# An antibody Fv against an Arm DNA-binding domain

The starting design was an antibody Fv that lay across a helix and neighbouring strands of its target, an Arm DNA-binding domain-containing protein from Pseudomonadota. All structures and binding outcomes here were computed, and none was measured.

Target: MLNDAKLRGAKPRDKAYKLTDSHRLYLEVKPSGGKLWRWNYSYDGKQKSMNFGIYPMVSLLDARTKRDEAYAVLC

Starting design: VH: DVQLVESGGGLVQPGGSRKLSCSASGFIFSYYSMHWVRQAPEKGLEWVAYIRSTGGRTYYADTVKGRFTISRDDPKNTLFLQMTSLRSEDTAMYYCVRLSLVDIEGRALFWGQGTTLTVSS VL: DIVMTQATSSVPVTPGESVSISCRSSKSLVNYDGDNSLYWFLQRPGQSPQLLIYRGSNRHSGVPDRFSGSGSGTAFTLTISRLEAEDVGVYYCMQKNEYSVTFGAGTKLELK

Folding the sequences together gives this model.
Amino acid sequence: MLNDAKLRGAKPRDKAYKLTDSHRLYLEVKPSGGKLWRWNYSYDGKQKSMNFGIYPMVSLLDARTKRDEAYAVLC
Amino acid sequence: DVQLVESGGGLVQPGGSRKLSCSASGFIFSYYSMHWVRQAPEKGLEWVAYIRSTGGRTYYADTVKGRFTISRDDPKNTLFLQMTSLRSEDTAMYYCVRLSLVDIEGRALFWGQGTTLTVSS
Amino acid sequence: DIVMTQATSSVPVTPGESVSISCRSSKSLVNYDGDNSLYWFLQRPGQSPQLLIYRGSNRHSGVPDRFSGSGSGTAFTLTISRLEAEDVGVYYCMQKNEYSVTFGAGTKLELK
Repeated sequence: MLNDAKLRGAKPRDKAYKLTDSHRLYLEVKPSGGKLWRWNYSYDGKQKSMNFGIYPMVSLLDARTKRDEAYAVLC
Repeated sequence: DVQLVESGGGLVQPGGSRKLSCSASGFIFSYYSMHWVRQAPEKGLEWVAYIRSTGGRTYYADTVKGRFTISRDDPKNTLFLQMTSLRSEDTAMYYCVRLSLVDIEGRALFWGQGTTLTVSS
Repeated sequence: DIVMTQATSSVPVTPGESVSISCRSSKSLVNYDGDNSLYWFLQRPGQSPQLLIYRGSNRHSGVPDRFSGSGSGTAFTLTISRLEAEDVGVYYCMQKNEYSVTFGAGTKLELK
């Protein structure tokens, strides 16, 4: 589970890496320092990923809201 | 089946007030952002307002800011649009629209049938 | 606010021809992973709008393959090949962001 301290404290590395929340939501931390919300899902037997926007403009609450809406739509 | 049924339209005097309702069924209403979109007679579509599923956030088109209030009653699966200081240019078909914050596989969108508001003397 | 412009308000058409409808946005609609937040709708007379294309180029389920969306950034095109009489109506483009939704003014296709 993520919290704001973890999100703010995440520093860029040489390669992009993930900070995982729950239910397939994660923050991708890019080498540039950009922090991008992503959500992994399956559709028609294929693994897909969705961009939910950039932290902190899209907050943790906003990203979790988008995850829950997206999951409800798929179900 | 997903259903969105608008009500509360009709004839209203300029300067008057009216509250539109949209009854939702066939999906878990509390999980969705909801919108109002209107279409004046013989005119194009105009977005009016939306309300998020969480956080209580609301957004309005400039043409209705300060006069219209969008709200929701999640236990009753109902979306509202409270309109005040109505003008003749508010005459339109008003659609309740389910449009999720994210577009996932094109499945997030559903239009209601509309309710007609006429603002005239 | 993002302004959506459909420069052509009406196009007379004949069944069987190919038709293109243009839409421009005042700002880029490209998301960070390359998708465009642009949608196309058809509104037939007396009906609610129906979704044709989502995220720039993806056909909505049940939409015939004669409809295709193209373009990126600020310029988008809906193309209808082998147009059928049932394709007449008003076509709208739409953008959606975190704060608002904006429609173009519409382009009406009508039989000659």

Numbering runs sequentially along each chain. Binder residues are marked heavy or light, and unmarked residues belong to the target.

The third heavy-chain loop sat at the centre. Heavy Leu101 lay against the helix, heavy Val102 met Phe52, and heavy Ile104 nestled among hydrophobic side chains. Around them, Glu69 accepted several hydrogen bonds, while Arg38, Lys48, Asp62 and Lys66 formed salt bridges with the antibody. This was our first working design.

## Heavy Val102 to Ile, light Tyr32 to Asp

With isoleucine and aspartate in place, computed binding went down sharply. Heavy Val102 had touched Phe52, Lys66 and Ala70, and light Tyr32 had covered Leu36, Asn51 and Ile54. The variant could not be placed reliably, so crowding and lost aromatic packing remained guesses.

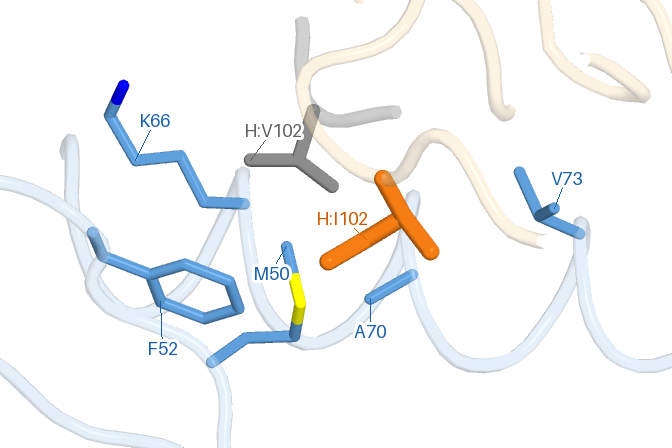
Heavy Val102 to Ile near Phe52, Lys66 and Ala70, with the old side chain gray, the new one orange and target residues blue. Throughout, dashed lines are the polar contacts of just the one model drawn; a bond that most other predictions lack is treated as absent in the text.

## Heavy Val102 to Thr, heavy Ile104 to Leu

The threonine and leucine variant was predicted to bind more weakly. Both original residues had occupied largely nonpolar surroundings, where threonine's hydroxyl might be costly to bury, but no dependable binding pose emerged to support this.

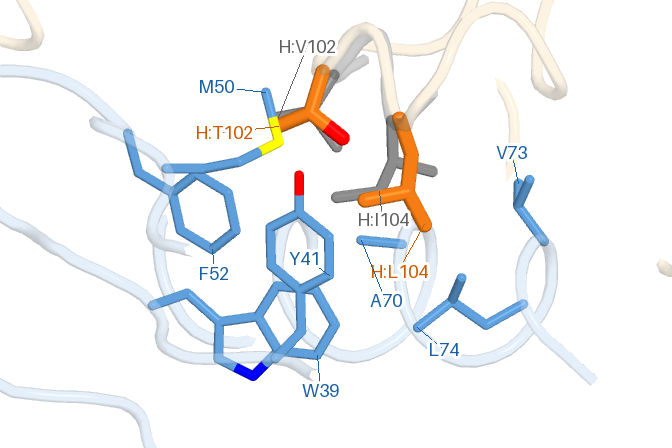
Heavy Val102 to Thr and heavy Ile104 to Leu near Trp39, Phe52 and Ala70.

## Heavy Leu101 to Tyr, light Tyr32 to Thr

Adding one ring and removing another gave a far poorer predicted binder. Heavy Leu101 had rested on Thr65, Lys66 and Glu69. Tyrosine may have been too bulky there, or threonine too short to cover Leu36 and Ile54; the placement was too uncertain to tell.

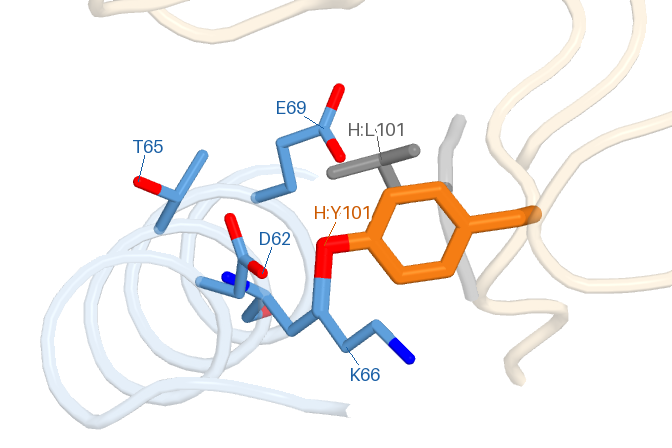
Heavy Leu101 to Tyr beside Thr65, Lys66 and Glu69.

## Heavy Tyr32 to Phe

Removing this single hydroxyl improved predicted binding. Tyrosine had hydrogen-bonded to the Ala72 backbone. Phenylalanine gave that up, kept Ala72 and Val73, and added packing against Glu69, while heavy Ser53 and heavy Ser100 lost their hydrogen bonds to Glu69. A better-seated ring apparently outweighed those losses, and the mutation entered the working design.

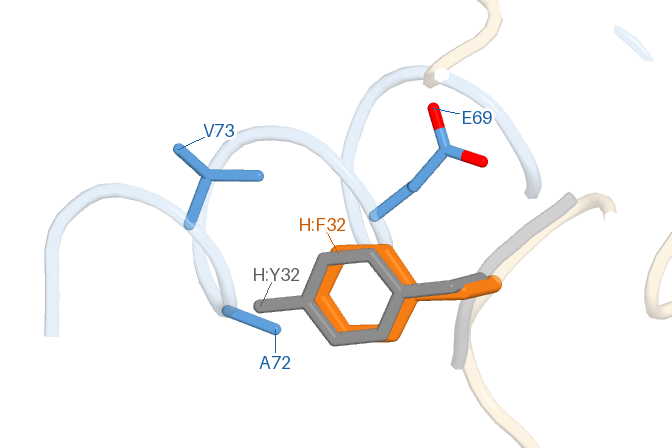
Heavy Tyr32 to Phe beside Glu69, Ala72 and Val73.

## Heavy Arg107 to Lys, light Tyr32 to Phe

Lysine and phenylalanine left predicted binding essentially unchanged. Lysine still lay against Tyr43 and Val73, without arginine's hydrogen bond to Tyr43. Phenylalanine kept Leu36 and Ile54 and added Asn51, suggesting that the hydroxyl was dispensable. Neither mutation was kept.

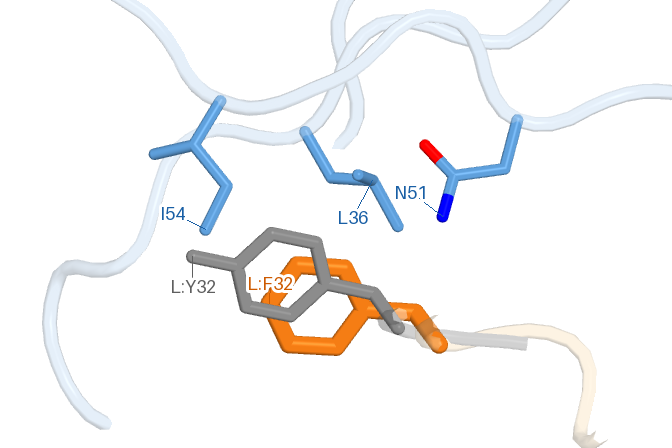
Light Tyr32 to Phe beside Leu36, Asn51 and Ile54.

## Heavy Leu101 to Ile, heavy Val102 to Ile

The two isoleucines were predicted to destabilize the complex severely. The original pair had fitted against Phe52, Lys66 and Glu69. Shifted branching and an extra carbon may have spoiled that fit, although there was no trustworthy pose to inspect.

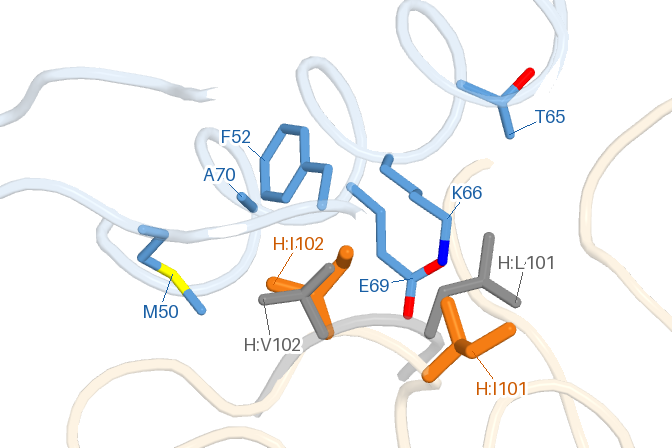
Heavy Leu101 to Ile and heavy Val102 to Ile near Phe52, Lys66 and Glu69.

## Heavy Ile104 to Leu

Leucine alone reduced predicted binding. Like isoleucine, it touched Trp39, Tyr41, Met50, Ala70 and Leu74, so the contacts did not explain the drop. Perhaps the pocket preferred isoleucine's shape.

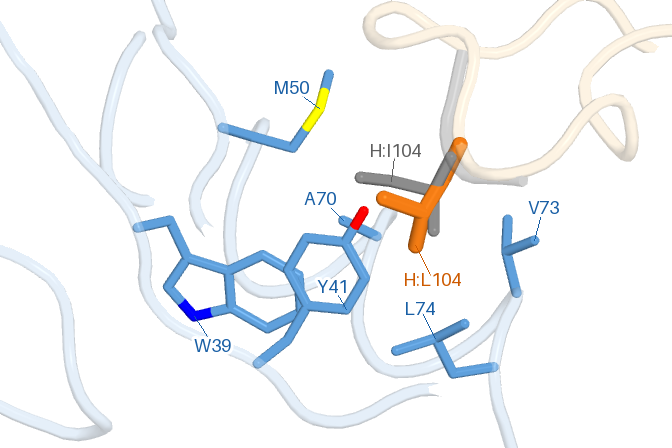
Heavy Ile104 to Leu among Trp39, Tyr41, Met50 and Leu74.

## Heavy Glu105 to Tyr, heavy Arg107 to Lys

Computed binding went down with tyrosine and lysine. Tyrosine preserved the hydrogen bond to Tyr41 but lost the Lys48 salt bridge, and lysine let go of Tyr43. Heavy Ile104 also lost Trp39 and Tyr41. New hydrogen bonds from light Tyr32 to the target backbone evidently did not compensate.

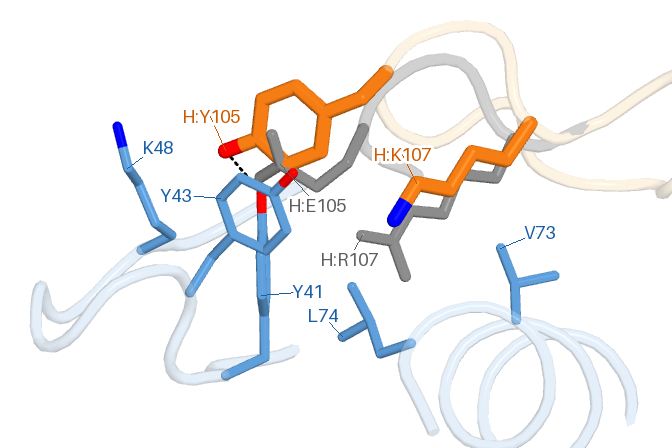
Heavy Glu105 to Tyr and heavy Arg107 to Lys near Tyr41, Tyr43 and Lys48.

## Heavy Phe32 to Ser, heavy Glu105 to Pro

Serine and proline made a poorer predicted binder. Serine only grazed Glu69, where the ring had covered a stretch of helix, and proline retained none of glutamate's hold on Tyr41, Tyr43 and Lys48. Either loss could have been responsible, despite new helix contacts from heavy Ile28 and heavy Tyr31.

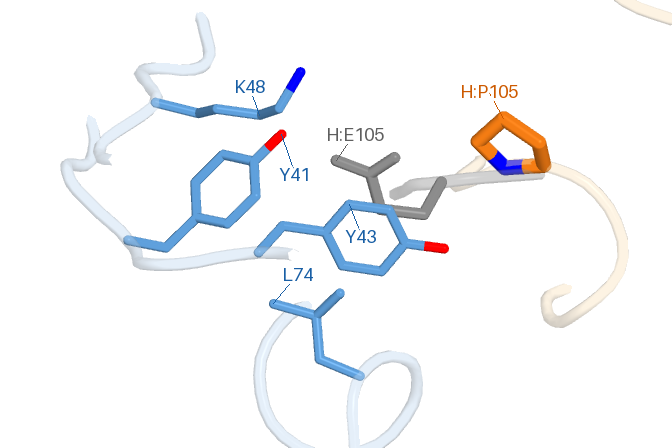
Heavy Glu105 to Pro near Tyr41, Tyr43 and Lys48.

## Light Asn31 to Asp, light Glu98 to Asp

The variant with two new aspartates was predicted to bind more tightly. Light Asp31 hydrogen-bonded to Asn51, where asparagine had made no lasting contact, and light Asp98 maintained the Lys66 salt bridge. The new bond or the shorter, less flexible bridge may have helped. Both mutations joined the working design.

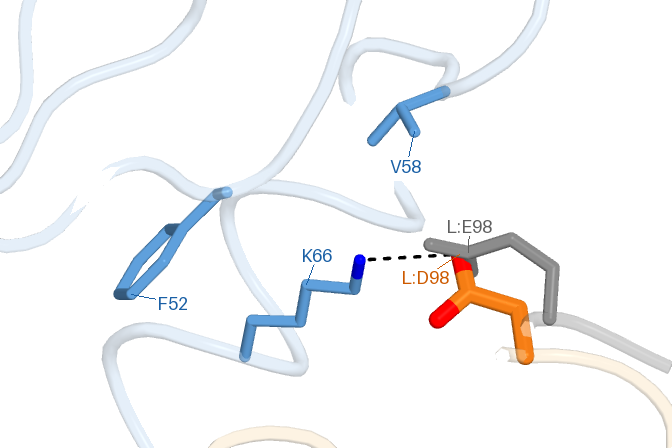
Light Glu98 to Asp near Phe52, Val58 and Lys66.

## Heavy Ser53 to Lys, light Asp31 to Ser

Predicted binding was greatly reduced by lysine and serine together. Lysine pressed against Thr65, which heavy Ser53 had only brushed, and may have displaced its neighbours: heavy Thr54 lost Thr65, and heavy Arg57 lost its bridge to Asp62. Light Ser31, meanwhile, dropped the bond to Asn51.

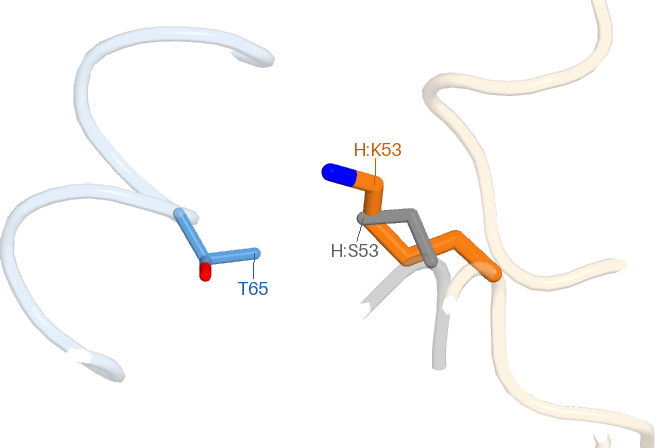
Heavy Ser53 to Lys beside Thr65.

## Heavy Thr54 to Ser, heavy Leu101 to His

Serine and histidine sent computed binding steeply down. Serine lost both threonine's packing and its hydrogen bond with Thr65, suggesting that the methyl group had helped position the hydroxyl. Histidine kept leucine's contacts, but nearby packing shifted, with heavy Val102 trading Lys66 for Ala70. The two effects could not be separated.

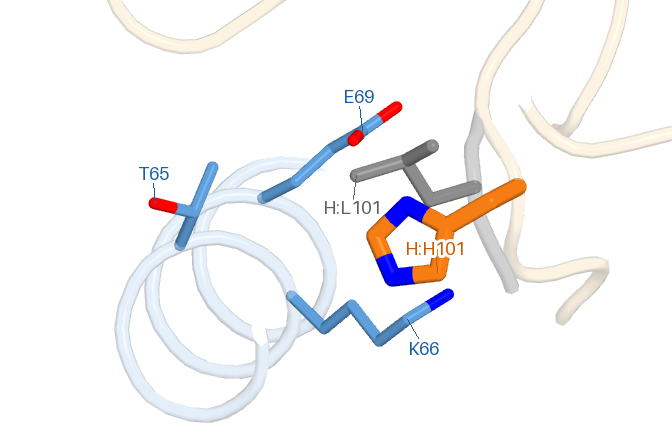
Heavy Leu101 to His beside Thr65, Lys66 and Glu69.

## Heavy Phe32 to Ile, heavy Val102 to Tyr

The isoleucine and tyrosine variant was predicted to bind far more weakly. It removed a ring from the helix face and added one where valine had fitted against Phe52 and Lys66. A clash was plausible, but the complex found no convincing arrangement.

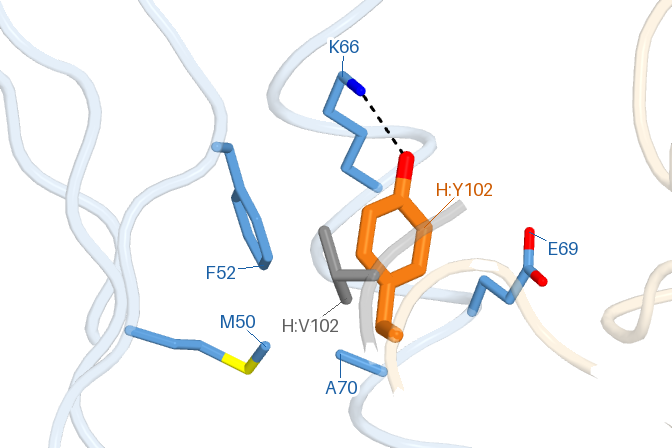
Heavy Val102 to Tyr near Met50, Phe52 and Lys66.

## Heavy Phe32 to Leu, heavy Asp103 to Asn

Leucine and asparagine were predicted to destabilize the complex. Leucine merely skimmed the Glu69, Ala72 and Val73 surface that phenylalanine had covered, and light Asp31 lost its bond to Asn51. Heavy residue 103 stayed in faint contact with Met50, though its lost charge could also have mattered.

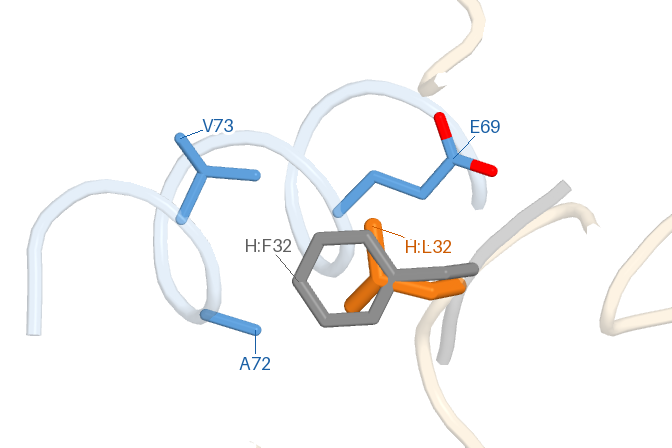
Heavy Phe32 to Leu beside Glu69, Ala72 and Val73.

## Heavy Phe32 to Tyr, heavy Ser100 to Glu

Restoring tyrosine while adding glutamate reduced predicted binding. The ring now packed only against Val73, and heavy Arg107 lost Tyr43. Glutamate reached Val73 but also lay against Glu69, as serine had, probably bringing like charges uncomfortably close.

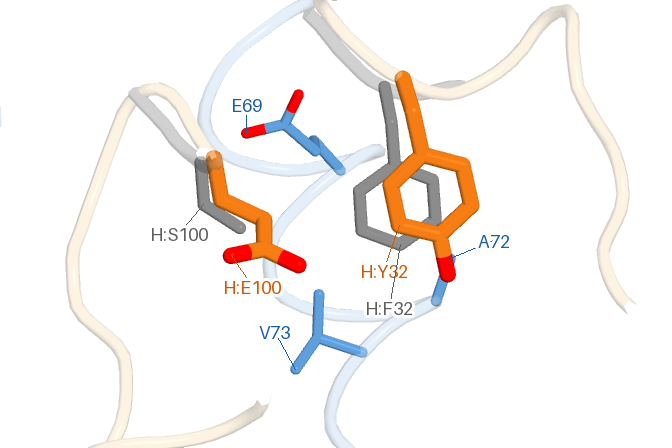
Heavy Phe32 to Tyr and heavy Ser100 to Glu near Glu69 and Val73.

## Heavy Tyr31 to Lys, heavy Ala108 to Gly

With lysine and glycine, computed binding went up. Lysine touched Ala72 as tyrosine had, heavy residue 108 made no persistent contact before or after, and heavy Arg107 lost its hydrogen bond to Tyr43. These contacts did not explain the gain, though a positive charge might have suited the helix's acidic residues. Both mutations were kept.

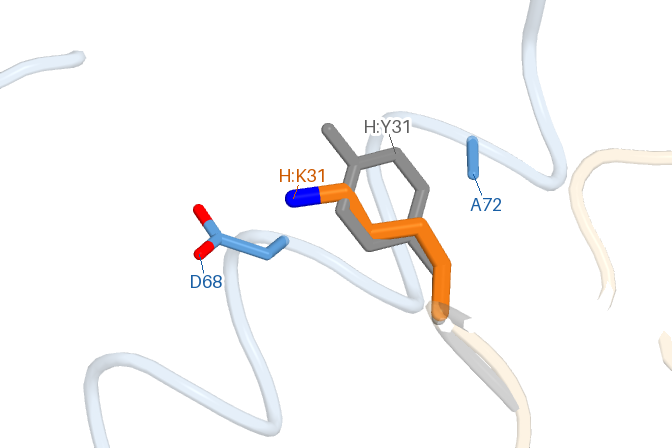
Heavy Tyr31 to Lys near Asp68 and Ala72.

## The accumulated mutations

That working design was the best overall, and a far better predicted binder than the start. It carried heavy Tyr31 to Lys, heavy Tyr32 to Phe, heavy Ala108 to Gly, light Asn31 to Asp and light Glu98 to Asp.

Final design: VH: DVQLVESGGGLVQPGGSRKLSCSASGFIFSKFSMHWVRQAPEKGLEWVAYIRSTGGRTYYADTVKGRFTISRDDPKNTLFLQMTSLRSEDTAMYYCVRLSLVDIEGRGLFWGQGTTLTVSS VL: DIVMTQATSSVPVTPGESVSISCRSSKSLVDYDGDNSLYWFLQRPGQSPQLLIYRGSNRHSGVPDRFSGSGSGTAFTLTISRLEAEDVGVYYCMQKNDYSVTFGAGTKLELK

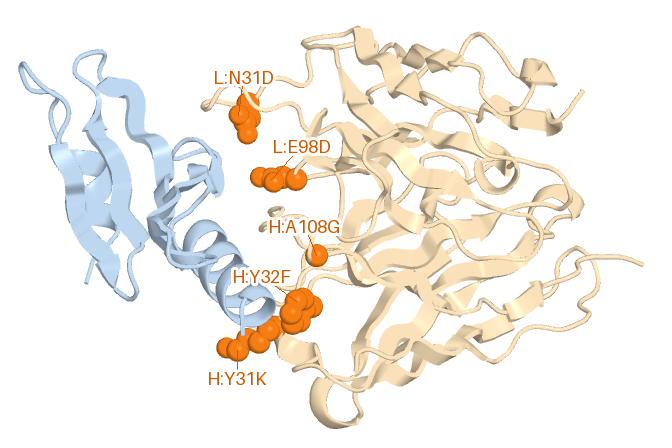
The final complex, with the target pale blue, the binder pale orange and mutated side chains as orange spheres.

So what did this target want? The predictions favored a closely fitted aliphatic centre of heavy Leu101, heavy Val102 and heavy Ile104. On either side they favored rings: phenylalanine at heavy 32 against the helix, and an aromatic at light 32 over Leu36 and Ile54.

Around that centre, they favored complementary polar partners. Heavy Arg52 and heavy Arg57 faced Asp62, while heavy Glu105, light Asp33 and light Asp98 met Lys48, Arg38 and Lys66, respectively. Hydrogen bonds joined heavy Ser33 to Glu69, heavy Thr54 to Thr65 and light Asp31 to Asn51.

They disfavored reshaping the central side chains, removing either ring, crowding Thr65, giving up the Lys48 bridge or placing an acid beside Glu69. Most of those lessons came from paired mutations; only the preferences for phenylalanine over tyrosine at heavy 32 and isoleucine over leucine at heavy 104 were isolated.